Substitutions in a nanobody against the sulfur carrier protein ThiS

The target was ThiS from a Pseudomonadota bacterium: MITVKVNDEAVEVRGNCSIADALILWGYRSVSIAVAINNEFVPRSTYGQHILLANDCVDIVTPVQGG

The starting nanobody (VHH) was: QVQLVESGGGSVQAGGSLRLSCAASGNTGSIFFYGWFRQAPGKEREGVAALDVNKGKTYYADSVKGRFTVSLDNAKNTVYLQMNSLKPEDTALYYCAAEVDIGPDSTRSADESEYWGQGTQVTVSA

A model of the two together, with the target as the first chain:
């Protein structure tokens, strides 16, 4: 298990966990999100290859709620 | 449904400044996040700067923090990247990207929610 920060809160994930895997585990089912890791915007095409590392700061950005 | 057009690239000596622009058109009201990427020859693309449209929060890679500033003129649907104190290692093709709100529970994926410009070249001479 490794610890990362997701929107400033500590969360544990398995080692060798991709962004794509983590989003599923964290319950993000909408495709209307953006991800930044350690202040770097991450392209959606790379979610399956980008492996989370201990102490990564993950920011998940969602649109403002509308209807 | 969104098109992004970058401009402002060019050649400059180390220590110089450039300002990139990314003009968005189409369904721009649904854009909630803008990003700048770069790719140097022989390297993978890396995120440079980004902006949360609604909260105004900005993100910067450590390598550019303090030198680059991202900003948005939402009335013109144009995002800017001000690059100061440029270094030869900043030489790259710079891309603008946007994330679009396509609604909840869509089964259609990234090619409908993420759009990219064609890029603008920045070259920094020693």
């Amino acid at each position: 298990m490794i610890t990362v920060k997701v929107n400033d809160e500590a969360v544990e994930v398995r080692g060798n966990c991709s962004i794509a895997d983590a989003l599923i585990l964290w319950g993000y089912r909408s495709v209307s999100i953006a991800v930044a890791i350690n202040n770097e915007f991450v392209p959606r095409s790379t979610y399956g290859q980008h492996i989370l590392l201990a102490n990564d700061c993950v920011d998940i950005v969602t649109p403002v709620q509308g209807g | 449904q969104v098109q992004l057009v970058e401009s402002g690239g060019g050649s400059v000596q180390a220590g110089g400044s450039l300002r990139l622009s990314c003009a968005a058109s189409g369904n721009t009201g649904s854009i909630f996040f803008y990003g700048w990427f770069r790719q140097a020859p022989g390297k993978e693309r890396e995120g440079v700067a980004a902006l949360d449209v609604n909260k105004g929060k900005t993100y910067y890679a450590d390598s550019v923090k303090g030198r680059f500033t991202v900003s948005l003129d939402n009335a013109k649907n144009t995002v800017y990247l001000q690059m100061n104190s440029l270094k030869p290692e900043d030489t790259a093709l710079y891309y603008c990207a946007a994330e679009v709100d396509i609604g909840p529970d869509s089964t259609r994926s990234a090619d409908e929610s993420e759009y990219w410009g064609q890029g603008t070249q920045v070259t920094v001479s020693a």

All structures and outcomes here were computed, and none was measured. Numbering is sequential along each chain, not by an antibody scheme.

In the starting model, CDR1 residues F32 and F33 covered a largely nonpolar target patch including I33, A34, F41, V61 and P63. Framework F37 and W116 met target P43, CDR2 lay near target N39 and D59, and CDR3 surrounded target R44. Each mutant was made from the best design so far and compared with it. Residues are the binder's unless marked as the target's.

Mutant 1 combined F32→Y and E114→W. F32 had touched target S32, I33 and V61 through P63, while E114 lay against target R44 and hydrogen-bonded to its backbone. The prediction was a steep decline in binding. No reliable pose emerged, so neither substitution could be singled out, though tryptophan could not have replaced the glutamate as a hydrogen-bond acceptor.

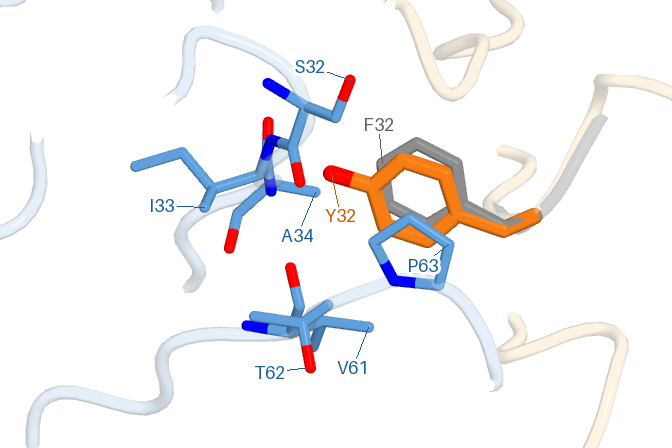
F32→Y laid onto the earlier pose near target S32, I33, V61 and P63, with the old side chain gray, the new one orange and target residues blue. The close-ups each come from a single predicted structure, whose polar contacts are dashed; the description keeps to bonds found in a majority of the models.

Mutant 2 paired F32→M, on that same patch, with A97→N, where the alanine had only grazed target F41. In the model, the pair left the binder far worse at binding, with no dependable placement. Losing a flat ring may have mattered, as may putting a polar amide beside a hydrophobic target residue.

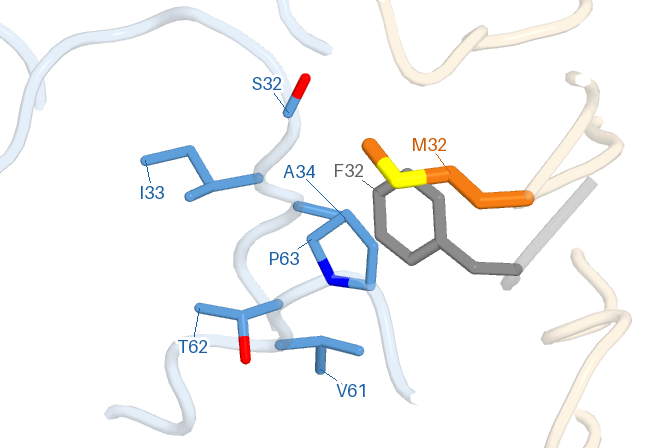
F32→M near target S32, I33, V61 and P63.

Mutant 3 changed both CDR1 phenylalanines, F32→W and F33→L. F33 had rested against target A34, F41 and V61. The pair helped predicted binding and was carried forward. W32 reached target A34 but left S32, L33 touched only target F41, and Y59 gained target F41 and V61. The smaller leucine perhaps made room for the larger ring. The gain came despite losing the salt bridge from K57 to target D59 and bringing E46 near the like-charged target E40.

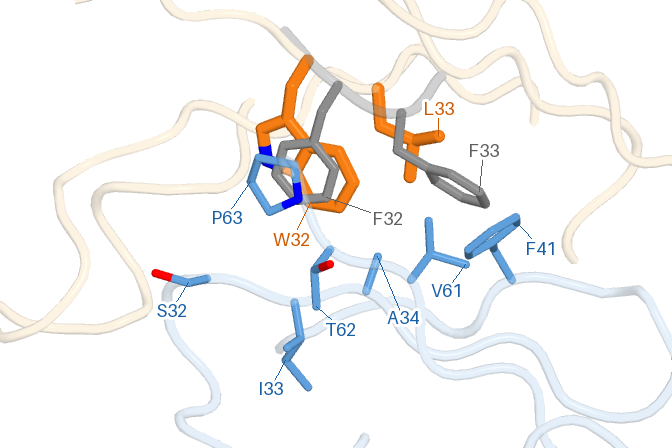
F32→W and F33→L with target I33, A34, F41, V61 and P63.

Mutant 4 carried E99→D and S113→W. E99 had formed a salt bridge with target R44, and S113 a hydrogen bond to it. The computed outcome was a large loss of binding, and the pose became uncertain. A shorter acid might not have reached the arginine, and tryptophan might have crowded it.

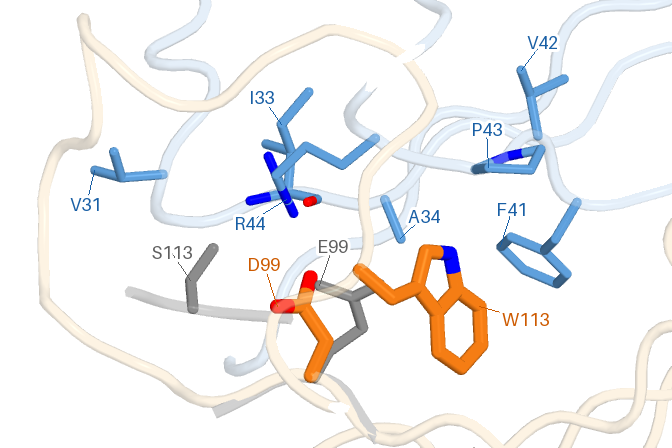
S113→W and E99→D laid onto the earlier pose near target F41, P43 and R44.

Mutant 5 introduced G35→L and D101→L. G35 had made no stable target contact, and D101 had leaned on target P63. The target was predicted to be bound better than by the best design so far, and both leucines were kept. L35 reached target F41, L101 stayed on target P63, and W32 picked up target S32. Filling space beside a phenyl ring and removing a charge beside a proline were both plausible contributions.

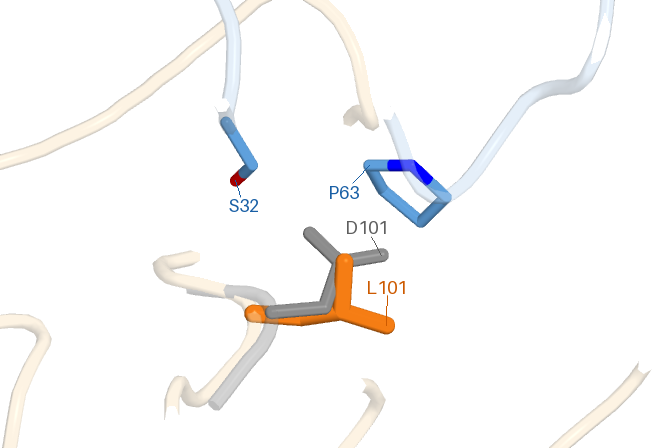
D101→L with target S32 and P63.

Mutant 6 made W32→M and L101→Y. W32 had spanned target S32 through A34 and V61 through P63, and L101 had shared that proline. The substitutions sharply decreased predicted affinity, leaving no trustworthy pose. Methionine at 32 had also featured in mutant 2, suggesting that a flexible chain was a poor stand-in for a ring, although it was never tested alone.

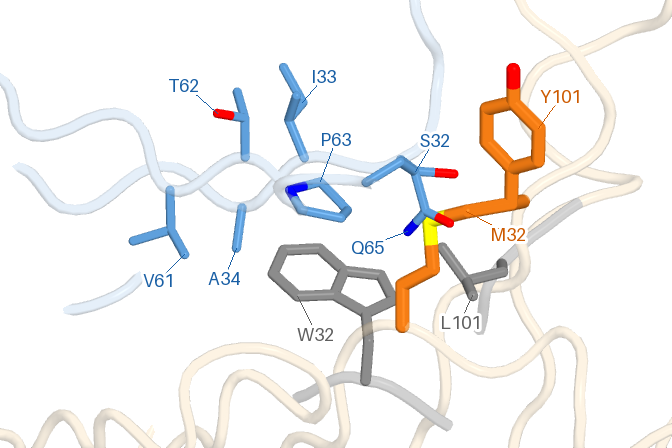
W32→M and L101→Y near target I33, A34, V61 and P63.

Mutant 7 had Y59→F and R108→K. Y59 had covered target F41 and V61, whereas R108 had no lasting contact. The model gave no real shift in binding, and the pair was not kept. F59 made the same contacts and K108 stayed clear of the target, so the tyrosine hydroxyl seemed dispensable. K55 lost its contact with target Q65 at no evident cost.

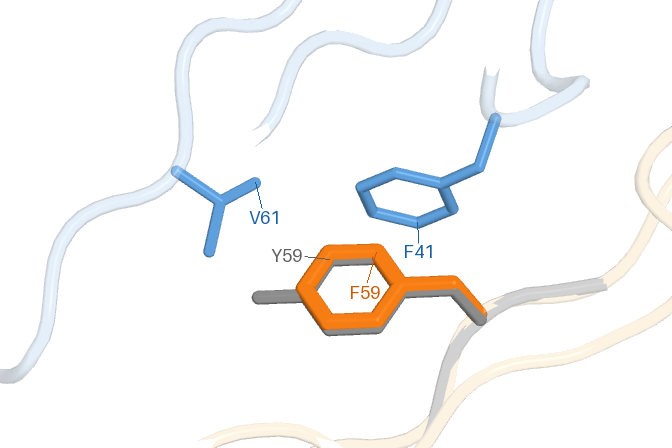
Y59→F with target F41 and V61.

Mutant 8 brought in L33→K and S113→D. L33 had touched target F41, and S113 had hydrogen-bonded to target R44. The binder appeared much worse at binding in the model and could not be placed reliably. Aspartate might ordinarily suit an arginine, but it would have joined E99 and E114 in an already acidic spot. Burying lysine beside target F41 was another possible cost.

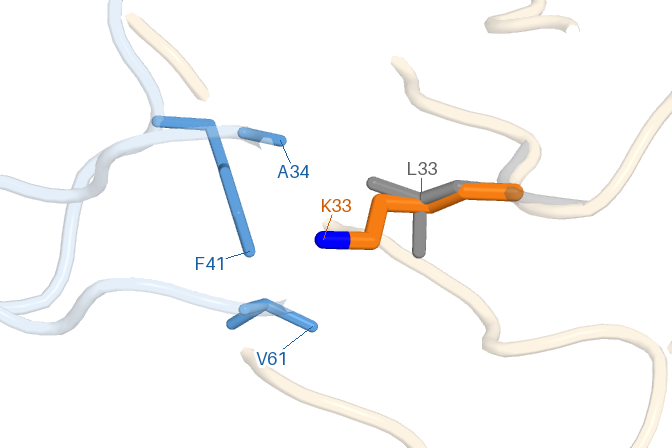
L33→K laid onto the earlier pose near target A34, F41 and V61.

Mutant 9 restored the original CDR1 pair with W32→F and L33→F, replacing the tryptophan that spanned the nonpolar patch and the leucine on target F41. This hurt predicted binding badly. F33 regained target A34 and V61, but F32 touched only target S32, I33 and P63. With L35 now present, the larger residue at 33 may have crowded the site and kept F32 from settling.

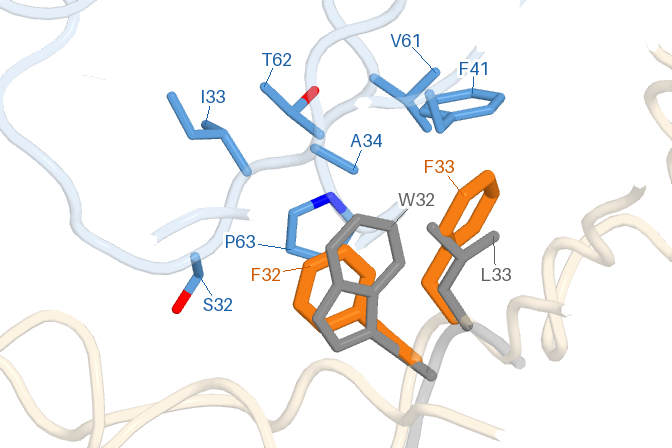
W32→F and L33→F with target I33, A34, F41, V61 and P63.

Mutant 10 combined L35→I and Y59→W. Both old residues had touched target F41, and Y59 also target V61. The computed outcome was no real change in binding, so the best design so far stayed. The new side chains kept those contacts, though D62 lost a hydrogen bond to target N39. Both positions seemed to tolerate some variation in hydrophobic shape.

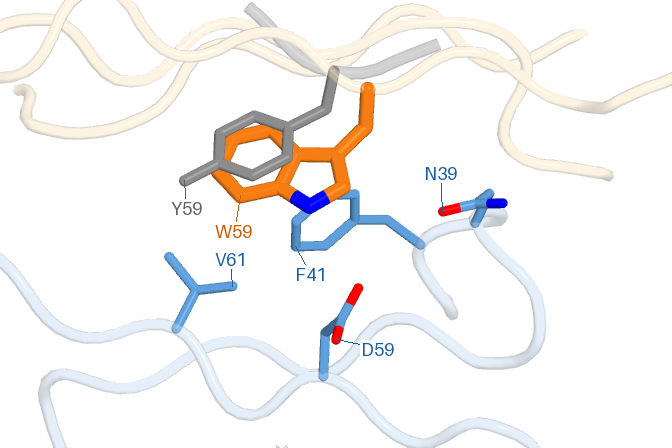
Y59→W near target N39, F41, D59 and V61.

Mutant 11 paired L35→I with L101→P, at the leucines on target F41 and P63 respectively. The target was expected to be bound worse than by the best design so far. I35 held its contact, but P101 left target P63 and only brushed target S32, which W32 no longer touched. Since I35 had been tolerated in mutant 10, the proline was the likelier cause, perhaps through its short reach and rigid backbone.

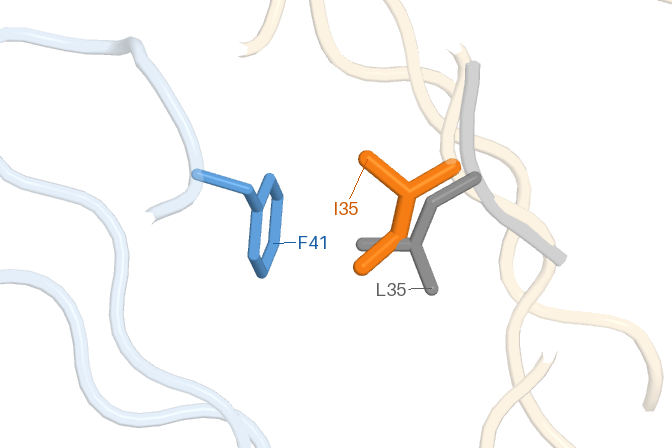
L35→I with target F41.

Mutant 12 carried W32→Y and K55→T. W32 had covered the nonpolar patch, and K55 had touched target Q65. The substitutions decreased predicted affinity. Y32 hydrogen-bonded to the backbone of target I33 but lost target A34, and T55 made no stable contact. N54 gained a hydrogen bond to the backbone of target P63, while D62 lost its bond to target N39. The new polar contacts apparently did not make up for the smaller ring.

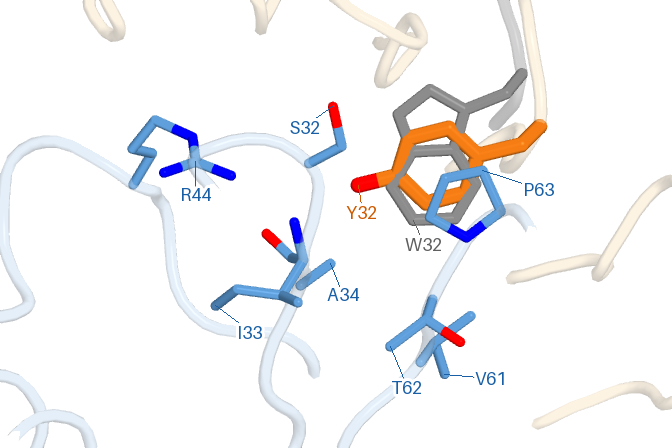
W32→Y near target I33, A34, V61 and P63.

Mutant 13 introduced Y59→P and S113→I, replacing the ring on target F41 and V61 and the hydroxyl bonded to target R44. Predicted binding declined. P59 touched target N39 and F41 but not V61, and I113 lay against target V31 and R44 without a hydrogen bond. Nearby contacts rearranged, with L33 leaving target F41. Losing either the ring or the hydroxyl could have been responsible.

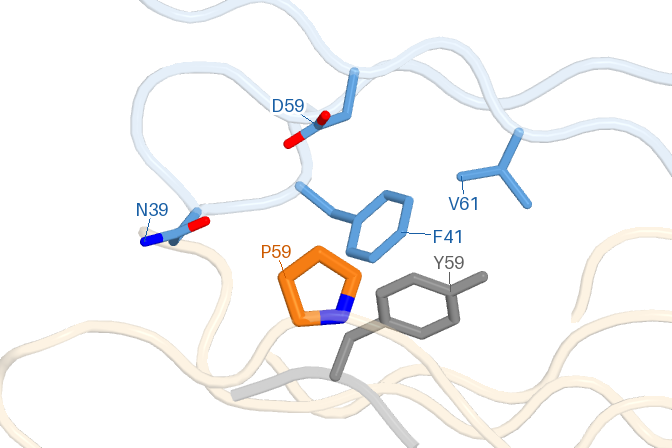
Y59→P near target N39, F41 and V61.

Mutant 14 made the reversions W32→F and L35→G, at residues that had covered the nonpolar patch and target F41. In the model, they left the binder worse at binding. F32 kept most of the tryptophan's contacts but missed target A34, and G35 no longer reached target F41. Reduced hydrophobic coverage was the likely reason, though the two effects could not be separated.

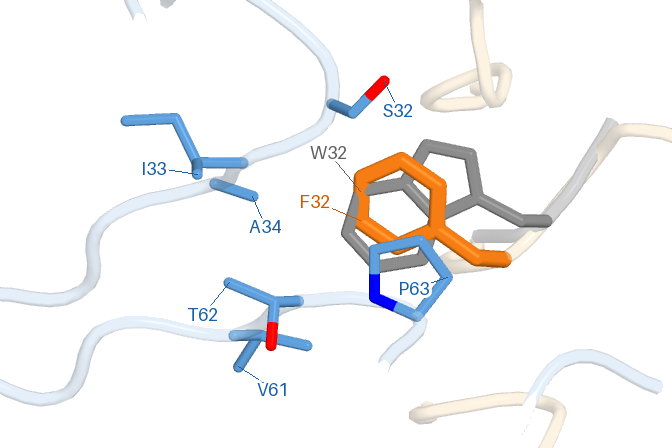
W32→F near target I33, A34, V61 and P63.

Mutant 15 had D52→K and S106→Y. D52 had been in marginal contact with target V61 and T62, and S106 in no consistent contact. The pair helped predicted binding and was carried forward. K52 lay along target V61 and P63 and hydrogen-bonded to the backbone of target T62, while K55 left target Q65. Y106 stayed off the target, so the lysine was the likelier contributor, its long chain suiting the nonpolar surface and its amine a backbone carbonyl.

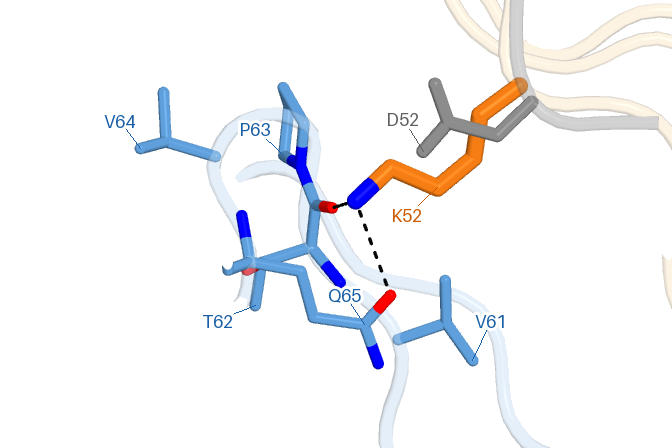
D52→K with target V61, T62 and P63.

Mutant 16 combined L101→K and A110→F. L101 had rested on target P63, and A110 had just skimmed target R44. The computed outcome was a large loss of binding, with no credible pose. Lysine may have been too polar for the proline contact, or phenylalanine too bulky beside the arginine.

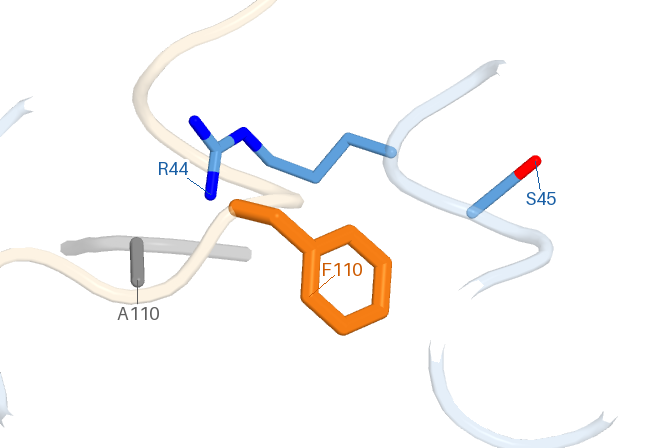
A110→F laid onto the earlier pose near target R44 and S45.

The best design overall was mutant 15, which carried F32→W, F33→L, G35→L, D52→K, D101→L and S106→Y. It was predicted to bind far better than the start, with a confidently modelled interface.

Final sequence: QVQLVESGGGSVQAGGSLRLSCAASGNTGSIWLYLWFRQAPGKEREGVAALKVNKGKTYYADSVKGRFTVSLDNAKNTVYLQMNSLKPEDTALYYCAAEVLIGPDYTRSADESEYWGQGTQVTVSA

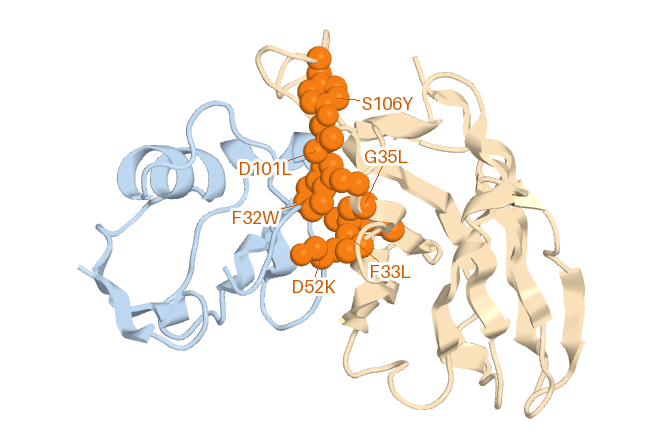
The final complex, with the target pale blue, the binder pale orange and side chains that differ from the start as orange spheres.

The predictions favored broad hydrophobic cover of the ThiS site, though every substitution was tested with a partner, so single-position preferences remain inferences. The target patch from I33 and A34 to V61 and P63 was best served by tryptophan at binder position 32 alongside leucine at 33. Target F41 suited leucine or isoleucine at 35 and an aromatic ring at 59, with framework F37 and W116 covering neighboring target P43. Around target T62 and P63, the models favored leucine at 101 and lysine at 52.

Target R44 appeared to want its original polar partners, E99, S113 and E114. The predictions argued against disturbing those residues or adding bulk at 110. They also disfavored designs with a smaller side chain at 32, lysine at 33 or 101, or proline at 59 or 101.